# Reading a nanobody interface on a SAM domain

A lone tyrosine sits in a loop between helices, the only aromatic residue in a site that also offers hydrophobic side chains, acidic groups and an arginine. The site belongs to a SAM domain-containing protein from Strongyloididae, and the binder is a 114-residue nanobody. All structures and outcomes here are model predictions, untested by experiment.

Target sequence: MSRPYKINFHRPMCFWNANEVEAWLKIKKPKLALRYSGIFINNYVTGRVLVDLTEADLAEIGVNNHEERQELLVEIKKGRLTSDLDEMMKLKDI

Starting nanobody: DVQLQESGGGLVQAGGSLRLSCAASGSDSFFFKMGWWRQAPGKEREFVARIIGGPNTKLADSVKGRFTISIDSAENTLALQMNRLKPEDTAVYYCFAREGVEYWGQGTQVTVSS

The two are predicted to dock like this:
Amino acid sequence: MSRPYKINFHRPMCFWNANEVEAWLKIKKPKLALRYSGIFINNYVTGRVLVDLTEADLAEIGVNNHEERQELLVEIKKGRLTSDLDEMMKLKDI
Amino acid sequence: DVQLQESGGGLVQAGGSLRLSCAASGSDSFFFKMGWWRQAPGKEREFVARIIGGPNTKLADSVKGRFTISIDSAENTLALQMNRLKPEDTAVYYCFAREGVEYWGQGTQVTVSS
Repeated sequence: MSRPYKINFHRPMCFWNANEVEAWLKIKKPKLALRYSGIFINNYVTGRVLVDLTEADLAEIGVNNHEERQELLVEIKKGRLTSDLDEMMKLKDI
Repeated sequence: DVQLQESGGGLVQAGGSLRLSCAASGSDSFFFKMGWWRQAPGKEREFVARIIGGPNTKLADSVKGRFTISIDSAENTLALQMNRLKPEDTAVYYCFAREGVEYWGQGTQVTVSS
């Protein structure tokens, strides 16, 4: 019997450490992770940083392609929305 | 709550040097981006220098070769070494830090006399 297992994403995105951010990027956008996960680690992009990253921030750390910056920003926004919805569902269960 | 406190400003002759420091209180956290902006009388606030992570630095063209930005990891303070100061460097210098939310210090006056 296979066991589906979500790696360390139980808490809101803003509380992730840098390794959890890297793992998330590898899952969501493996091609971008191959190119940029080292940059994220070296610039200490934790979840707290990730949720408020701007396109300018991405350019400053070395994501020099506009399309790739937009792709990353879309994934970040989706992850924030997922985290917000999960927290709302927890409050509703009270 | 995070607060930033600048120090090291003052009056100096042209050609002289000053070292500004910025200490953070109320946080054990690493700041993603830290830096310095300045505002001269009657002018808009302008970028001076910033550091991201540890090695990723940028300086404004007007200060390249004269100013150096660094972090003292032992004291968790941001520093701006200002050499060969000019009267045009006269301004209030503001420390800036960002983890996600942006924080600003109250500013420290630097006055360079001719």

Numbering is sequential along each chain, rather than by an antibody scheme. Residues belong to the binder unless marked as the target's. Each step is compared with the best design so far, and its replacements are carried forward only if it improves on that design.

## The CDR2 side

Step 1. With R to H at position 50 and G to V at position 54, both in CDR2, is the binder predicted to bind more or less avidly?

Result: Less avidly, by prediction. R50 forms a salt bridge with target E60, and G54 just grazes target Y44; the variant cannot be placed reliably. Histidine is shorter and mostly uncharged, so it probably cannot keep the bridge, though valine may also strain the loop.

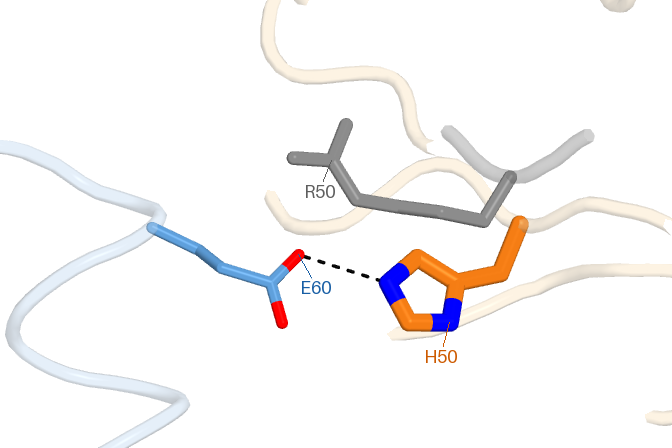
R to H at position 50 beside target E60, with the old side chain gray, the new one orange and target residues blue. The close-ups each come from a single predicted structure, whose polar contacts are dashed; the text follows the consensus of the predictions, so the two can differ.

Step 2. Are R to S at position 50 and N to Y at position 56 likely to gain or lose affinity?

Result: Likely to lose a great deal. No dependable pose emerges. Serine gives up the charge facing target E60, while bulky tyrosine displaces an asparagine that hydrogen-bonds to the same residue's backbone. Either could be responsible.

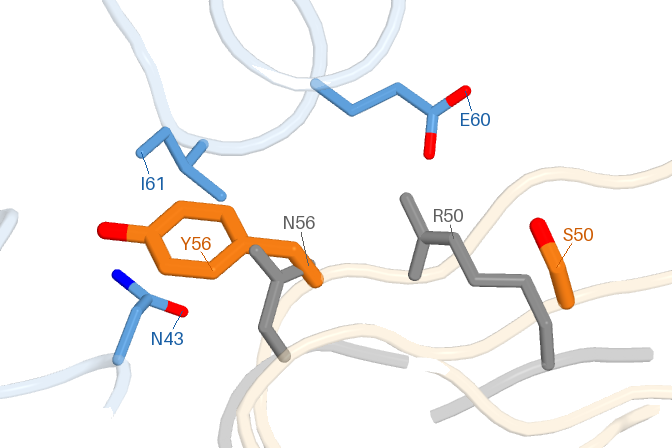
R to S at position 50 and N to Y at position 56, with target N43, E60 and I61.

## The hydrophobic patch and its charged borders

Step 3. Would you expect F to L at position 32 in CDR1, with R to D at position 98 in CDR3, to loosen the hold?

Result: Yes, the predicted hold loosens sharply. F32 rests against target V49, L53, D57 and I61, while R98 pairs with target D57 and hydrogen-bonds to the backbone of target D52. The variant's placement is uncertain, but leucine would cover less of the patch, and aspartate would set acid against acid.

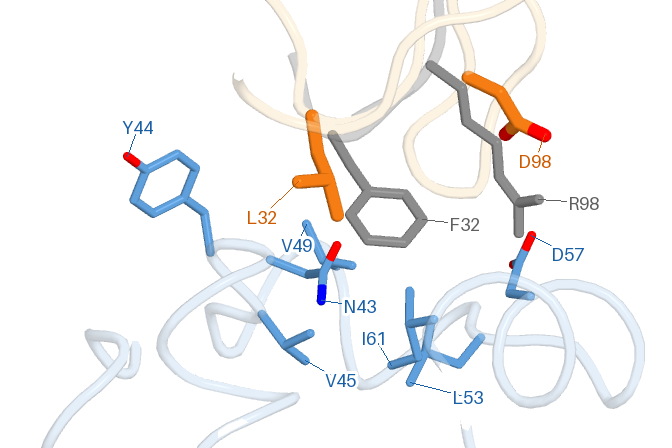
F to L at position 32 and R to D at position 98, laid onto the earlier pose near target V49, L53, D57 and I61.

Step 4. Does E to D at position 99 in CDR3 help, hurt or leave predicted binding alone?

Result: It is about neutral and is not kept. Like glutamate, aspartate lies against target R48 and forms a salt bridge with it, and the variant adds a backbone hydrogen bond there. Either acid seems able to reach this long, flexible arginine.

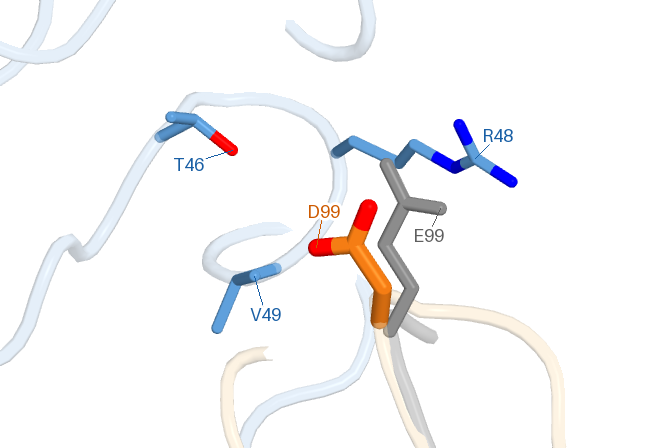
E to D at position 99, with target T46, R48 and V49.

Step 5. Is N to K at position 56, with G to S at position 100 in CDR3, bad news for binding?

Result: Yes, predicted binding suffers badly. Beforehand, N56 bonds to the backbone of target E60 and G100 skims target D52; afterward, no pose is trustworthy. Lysine might seem suited to an acidic surface, but it may fit poorly here, or CDR3 may need glycine's flexibility.

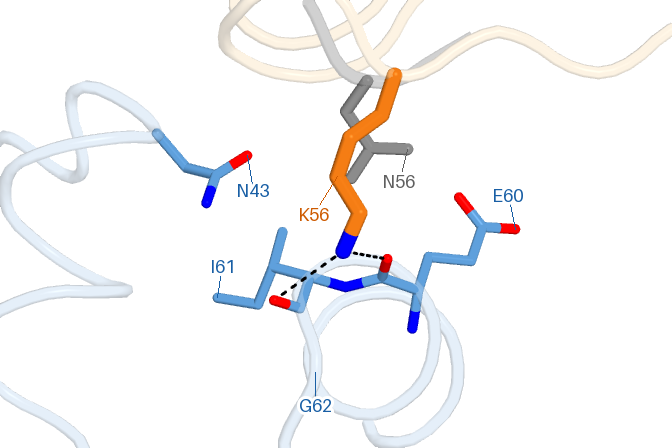
N to K at position 56, with target N43, E60, I61 and G62.

Step 6. With F to Y at position 32 and G to A at position 100, should the binder bind more or less avidly?

Result: Far less avidly, the model predicts, and it finds no convincing pose. Tyrosine would push a hydroxyl into the largely hydrophobic seat of F32, and alanine adds a methyl where G100 passes close to the target. Both additions are small, and their effects cannot be separated.

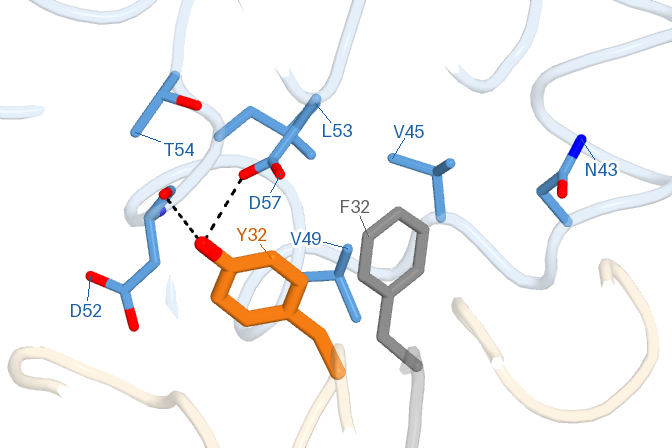
F to Y at position 32, with target residues including V45, V49, L53 and D57.

## The loops flanking the patch

Step 7. Are F to P at position 30 in CDR1 and I to L at position 52 in CDR2 likely to gain or lose affinity?

Result: Likely to gain, and both enter the best design so far. P30 leans on target Y44 as F30 does. L52 keeps isoleucine's contact with target E60 and I61 but leaves target N43, while F32 now also reaches target N43 and V45. The pair may let that ring settle more fully into the patch.

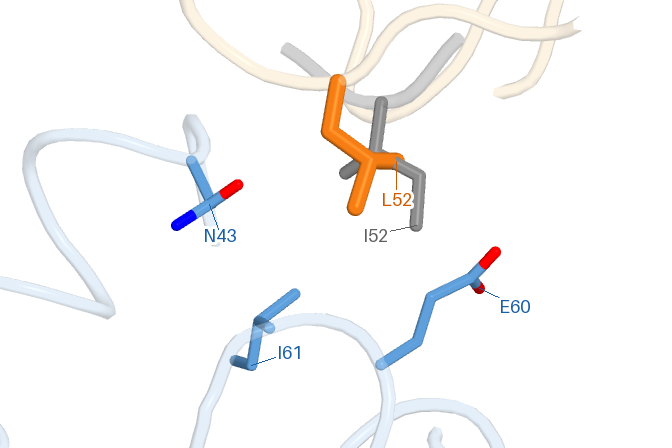
I to L at position 52, with target N43, E60 and I61.

Step 8. Would you expect R to N at position 98 and E to T at position 99 to loosen the hold?

Result: Yes, it is predicted to loosen greatly. In the best design so far, R98 bridges to target D57, while E99 bridges to target R48 and shares a backbone hydrogen bond with target V49. Neutral side chains cannot form salt bridges, which plausibly explains why no clear pose remains.

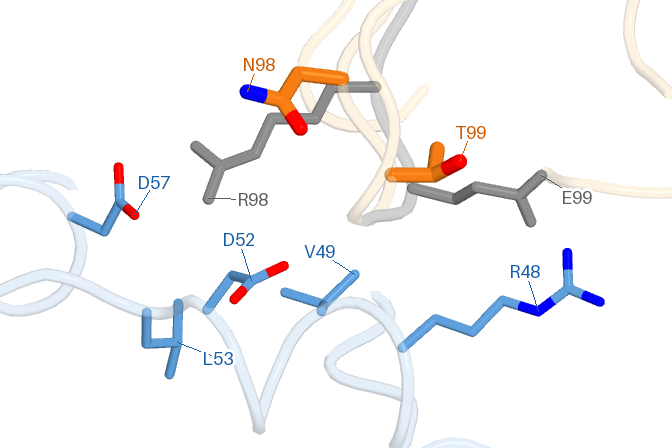
R to N at position 98 and E to T at position 99, laid onto the earlier pose near target R48, V49 and D57.

Step 9. How do you rate E to D at position 99 with E to Q at position 102, both in CDR3: helpful, harmful or neutral?

Result: Helpful in the prediction, and both are carried forward. D99 retains the bridge to target R48 but loses the backbone bond to target V49. Position 102 has no lasting target contact either way, so the contacts do not explain the gain. Shedding a negative charge may suit this acidic site, but step 4 tests D99 on a different background, so Q102 cannot take sole credit.

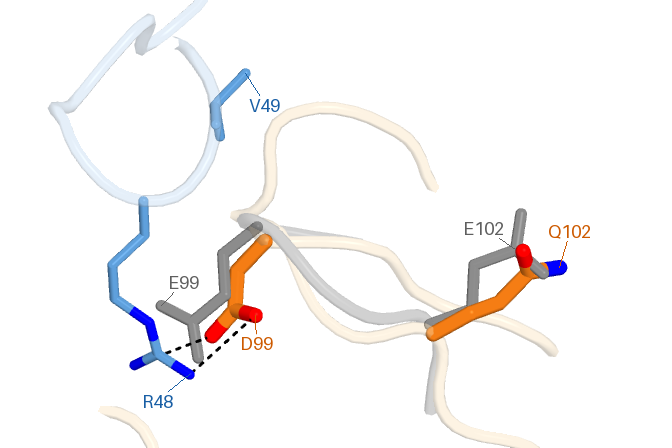
E to D at position 99 and E to Q at position 102, with target R48 and V49.

Step 10. Is F to L at position 31 in CDR1 bad news for binding?

Result: Yes, modelled binding suffers. Both side chains only brush target Y44, yet neighboring F32 loses contact with target L53. The ring at position 31 may therefore act indirectly, bracing the loop that presents F32.

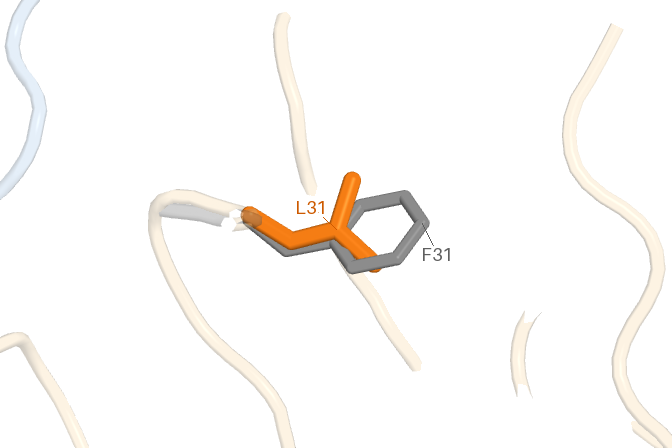
F to L at position 31, with no target residue close enough to be drawn.

Step 11. With P to A at position 30 and L to V at position 52, is binding predicted to be more or less avid?

Result: Much less avid, by prediction. A30 still meets target Y44, but the shorter V52 touches target E60 without reaching target I61. N56 trades its bond to the backbone of target E60 for one to target N43, and R50 settles against target E60. These new contacts apparently cannot offset lost hydrophobic cover, a floppier CDR1, or both.

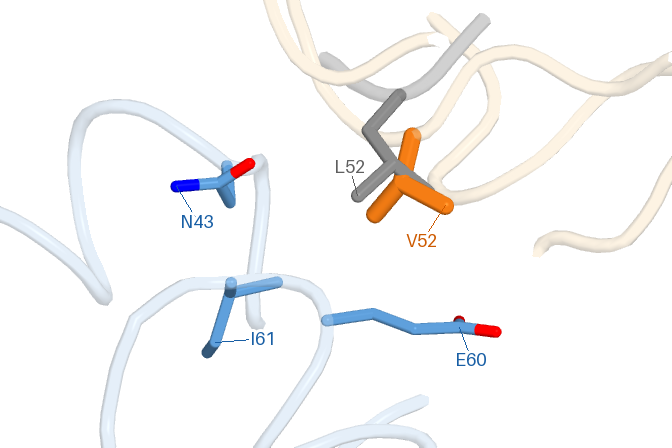
L to V at position 52, with target N43, E60 and I61.

## The center of the interface

Step 12. Are D to W at position 99 and G to E at position 100 likely to gain or lose affinity?

Result: Likely to lose heavily, with the pose left unresolved. Tryptophan removes the charge paired with target R48. Glutamate supplies an acid one position along, but G100 skirts target R48, V49 and D52, so crowding or repulsion from that aspartate is plausible.

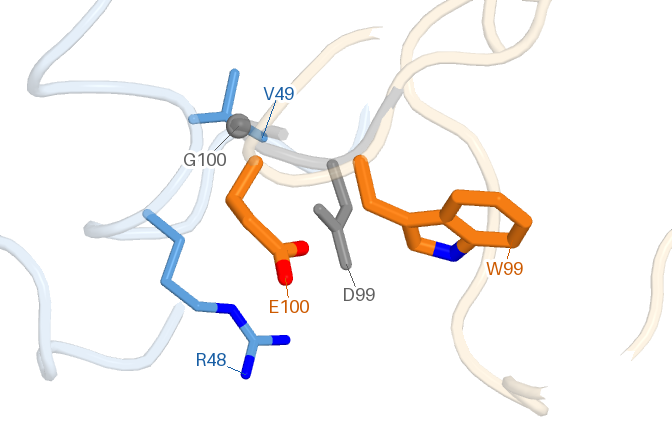
D to W at position 99 and G to E at position 100, with target R48 and V49.

Step 13. Would you expect F to L at position 32 and L to S at position 52 to loosen the hold?

Result: Yes, the computed hold is far looser. The binder also shifts to a different pose: L32 meets target H10 and D86, and S52 meets target K90. Shrinking both residues that cover target I61 probably leaves too little hydrophobic surface to anchor the original arrangement.

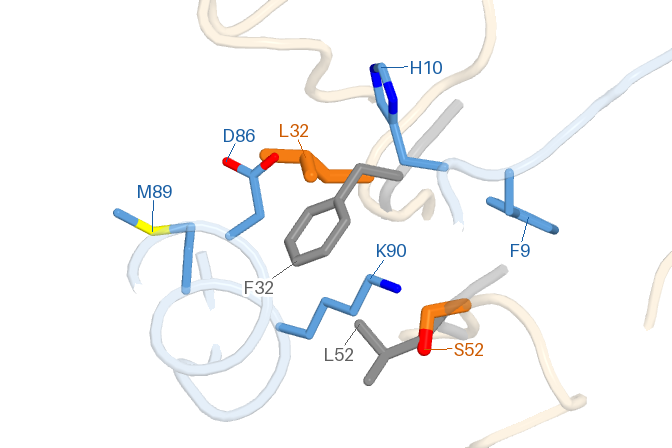
F to L at position 32 and L to S at position 52, with the old binder laid onto the new pose near target H10, D86 and K90.

Step 14. Do F to V at position 32 and G to N at position 100 help, hurt or make no difference?

Result: They are predicted to hurt severely, and no reliable pose is found. Valine is probably too small to span the patch from target V45 to I61 as F32 does, while asparagine adds bulk near target V49. Either change could unseat the binder.

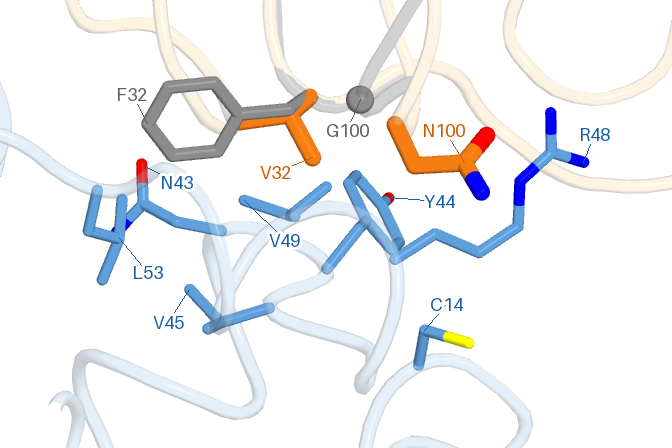
F to V at position 32 and G to N at position 100, laid onto the earlier pose near target V45, R48, V49 and L53.

Step 15. Is K to L at position 33 in CDR1 bad news for binding?

Result: Yes, expected binding falls. K33 forms salt bridges with target D57 and E60, whereas leucine makes no steady contact, and L52 also slips off target I61. This lone replacement suggests that the positive charge both engages the acids and helps seat nearby packing.

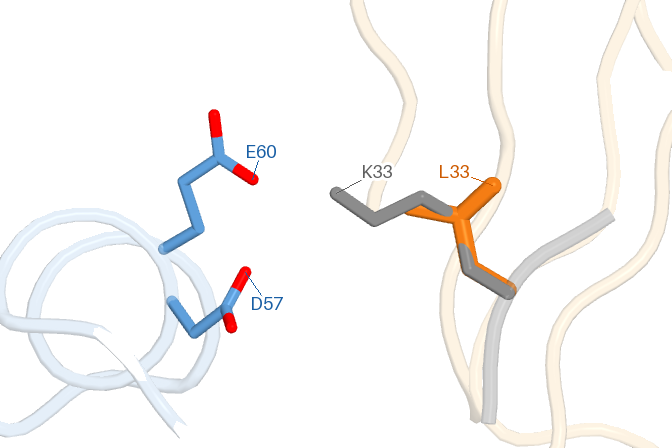
K to L at position 33, with target D57 and E60.

## The rim near the tyrosine

Step 16. With P to F at position 30 and L to D at position 52, should the binder bind more or less avidly?

Result: Far less avidly in the model, with no credible pose. Phenylalanine already lies against target Y44 in the starting design, so suspicion leans toward aspartate, which would put a negative charge where L52 meets target E60 and I61. The pairing leaves that unproven.

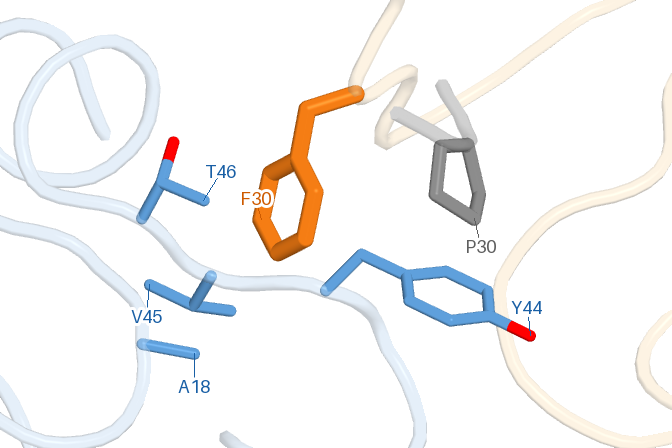
P to F at position 30, laid onto the earlier pose near target Y44, V45 and T46.

Step 17. Is P to G at position 55 in CDR2 likely to gain or lose affinity?

Result: Likely to gain, and G55 is kept. Neither residue holds a steady target contact, but G54 gains a backbone hydrogen bond to target N43 as N56 loses its bond to target E60. Removing proline's rigid ring probably lets the loop adopt a better-fitting shape.

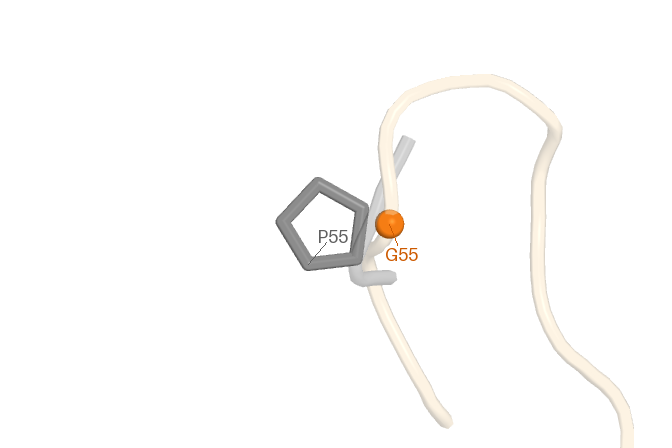
P to G at position 55, with no target residue close enough to be drawn.

Step 18. Would you expect F to Y at position 31 to loosen the hold?

Result: No, the predicted hold is about unchanged, and F31 stays. Both rings lightly skim target N43 and Y44. Together with step 10, this suggests that the aromatic ring matters and an added hydroxyl is tolerated.

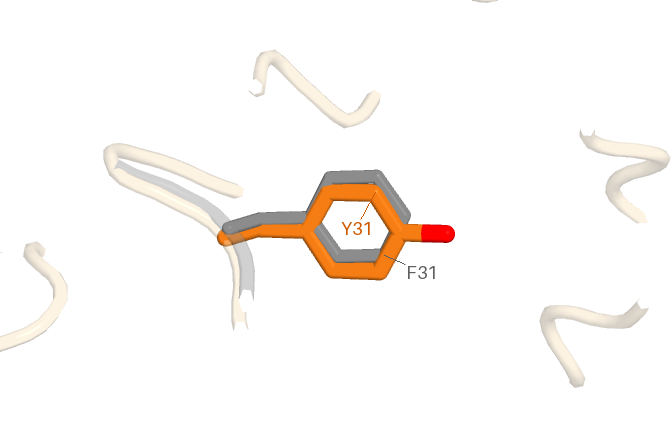
F to Y at position 31, with no target residue close enough to be drawn.

## The whole interface

The best design overall comes from step 17 and carries P30, L52, G55, D99 and Q102. It is predicted to bind far better than the start, with a confidently modelled interface.

Final nanobody: DVQLQESGGGLVQAGGSLRLSCAASGSDSPFFKMGWWRQAPGKEREFVARILGGGNTKLADSVKGRFTISIDSAENTLALQMNRLKPEDTAVYYCFARDGVQYWGQGTQVTVSS

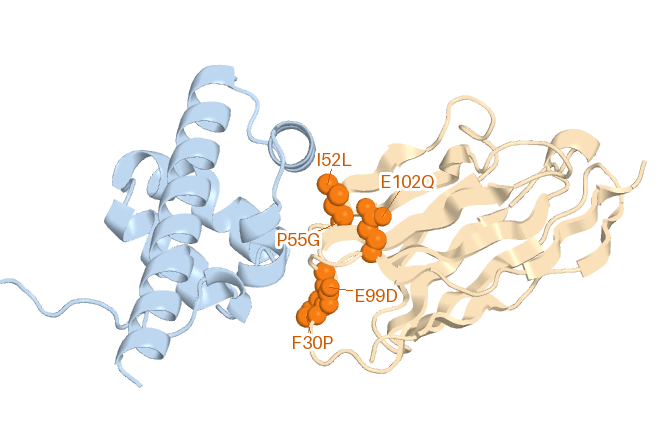
The final complex, with the target pale blue, the binder pale orange and side chains that differ from the start as orange spheres.

The predictions favor a hydrophobic center ringed by complementary charges. F32 covers target N43, V45, V49, L53, D57 and I61, with L52 beside it on target E60 and I61. Positive side chains face the acids: K33 pairs with target D57 and E60, R50 with target E60, and R98 with target D57. Target R48 takes an acid at position 99 and a hydrogen bond from Y103.

At the rim, the models favor P30 against target Y44, an aromatic ring at position 31, and a flexible G55 next to G54, whose backbone bonds to target N42 and N43.

They disfavor removing the charge at position 33 or the ring at position 31. Designs that alter F32, put a smaller or polar residue at position 52, strip the other paired charges or give G100 a side chain also fare poorly, though each of those warnings rests on replacements made in pairs.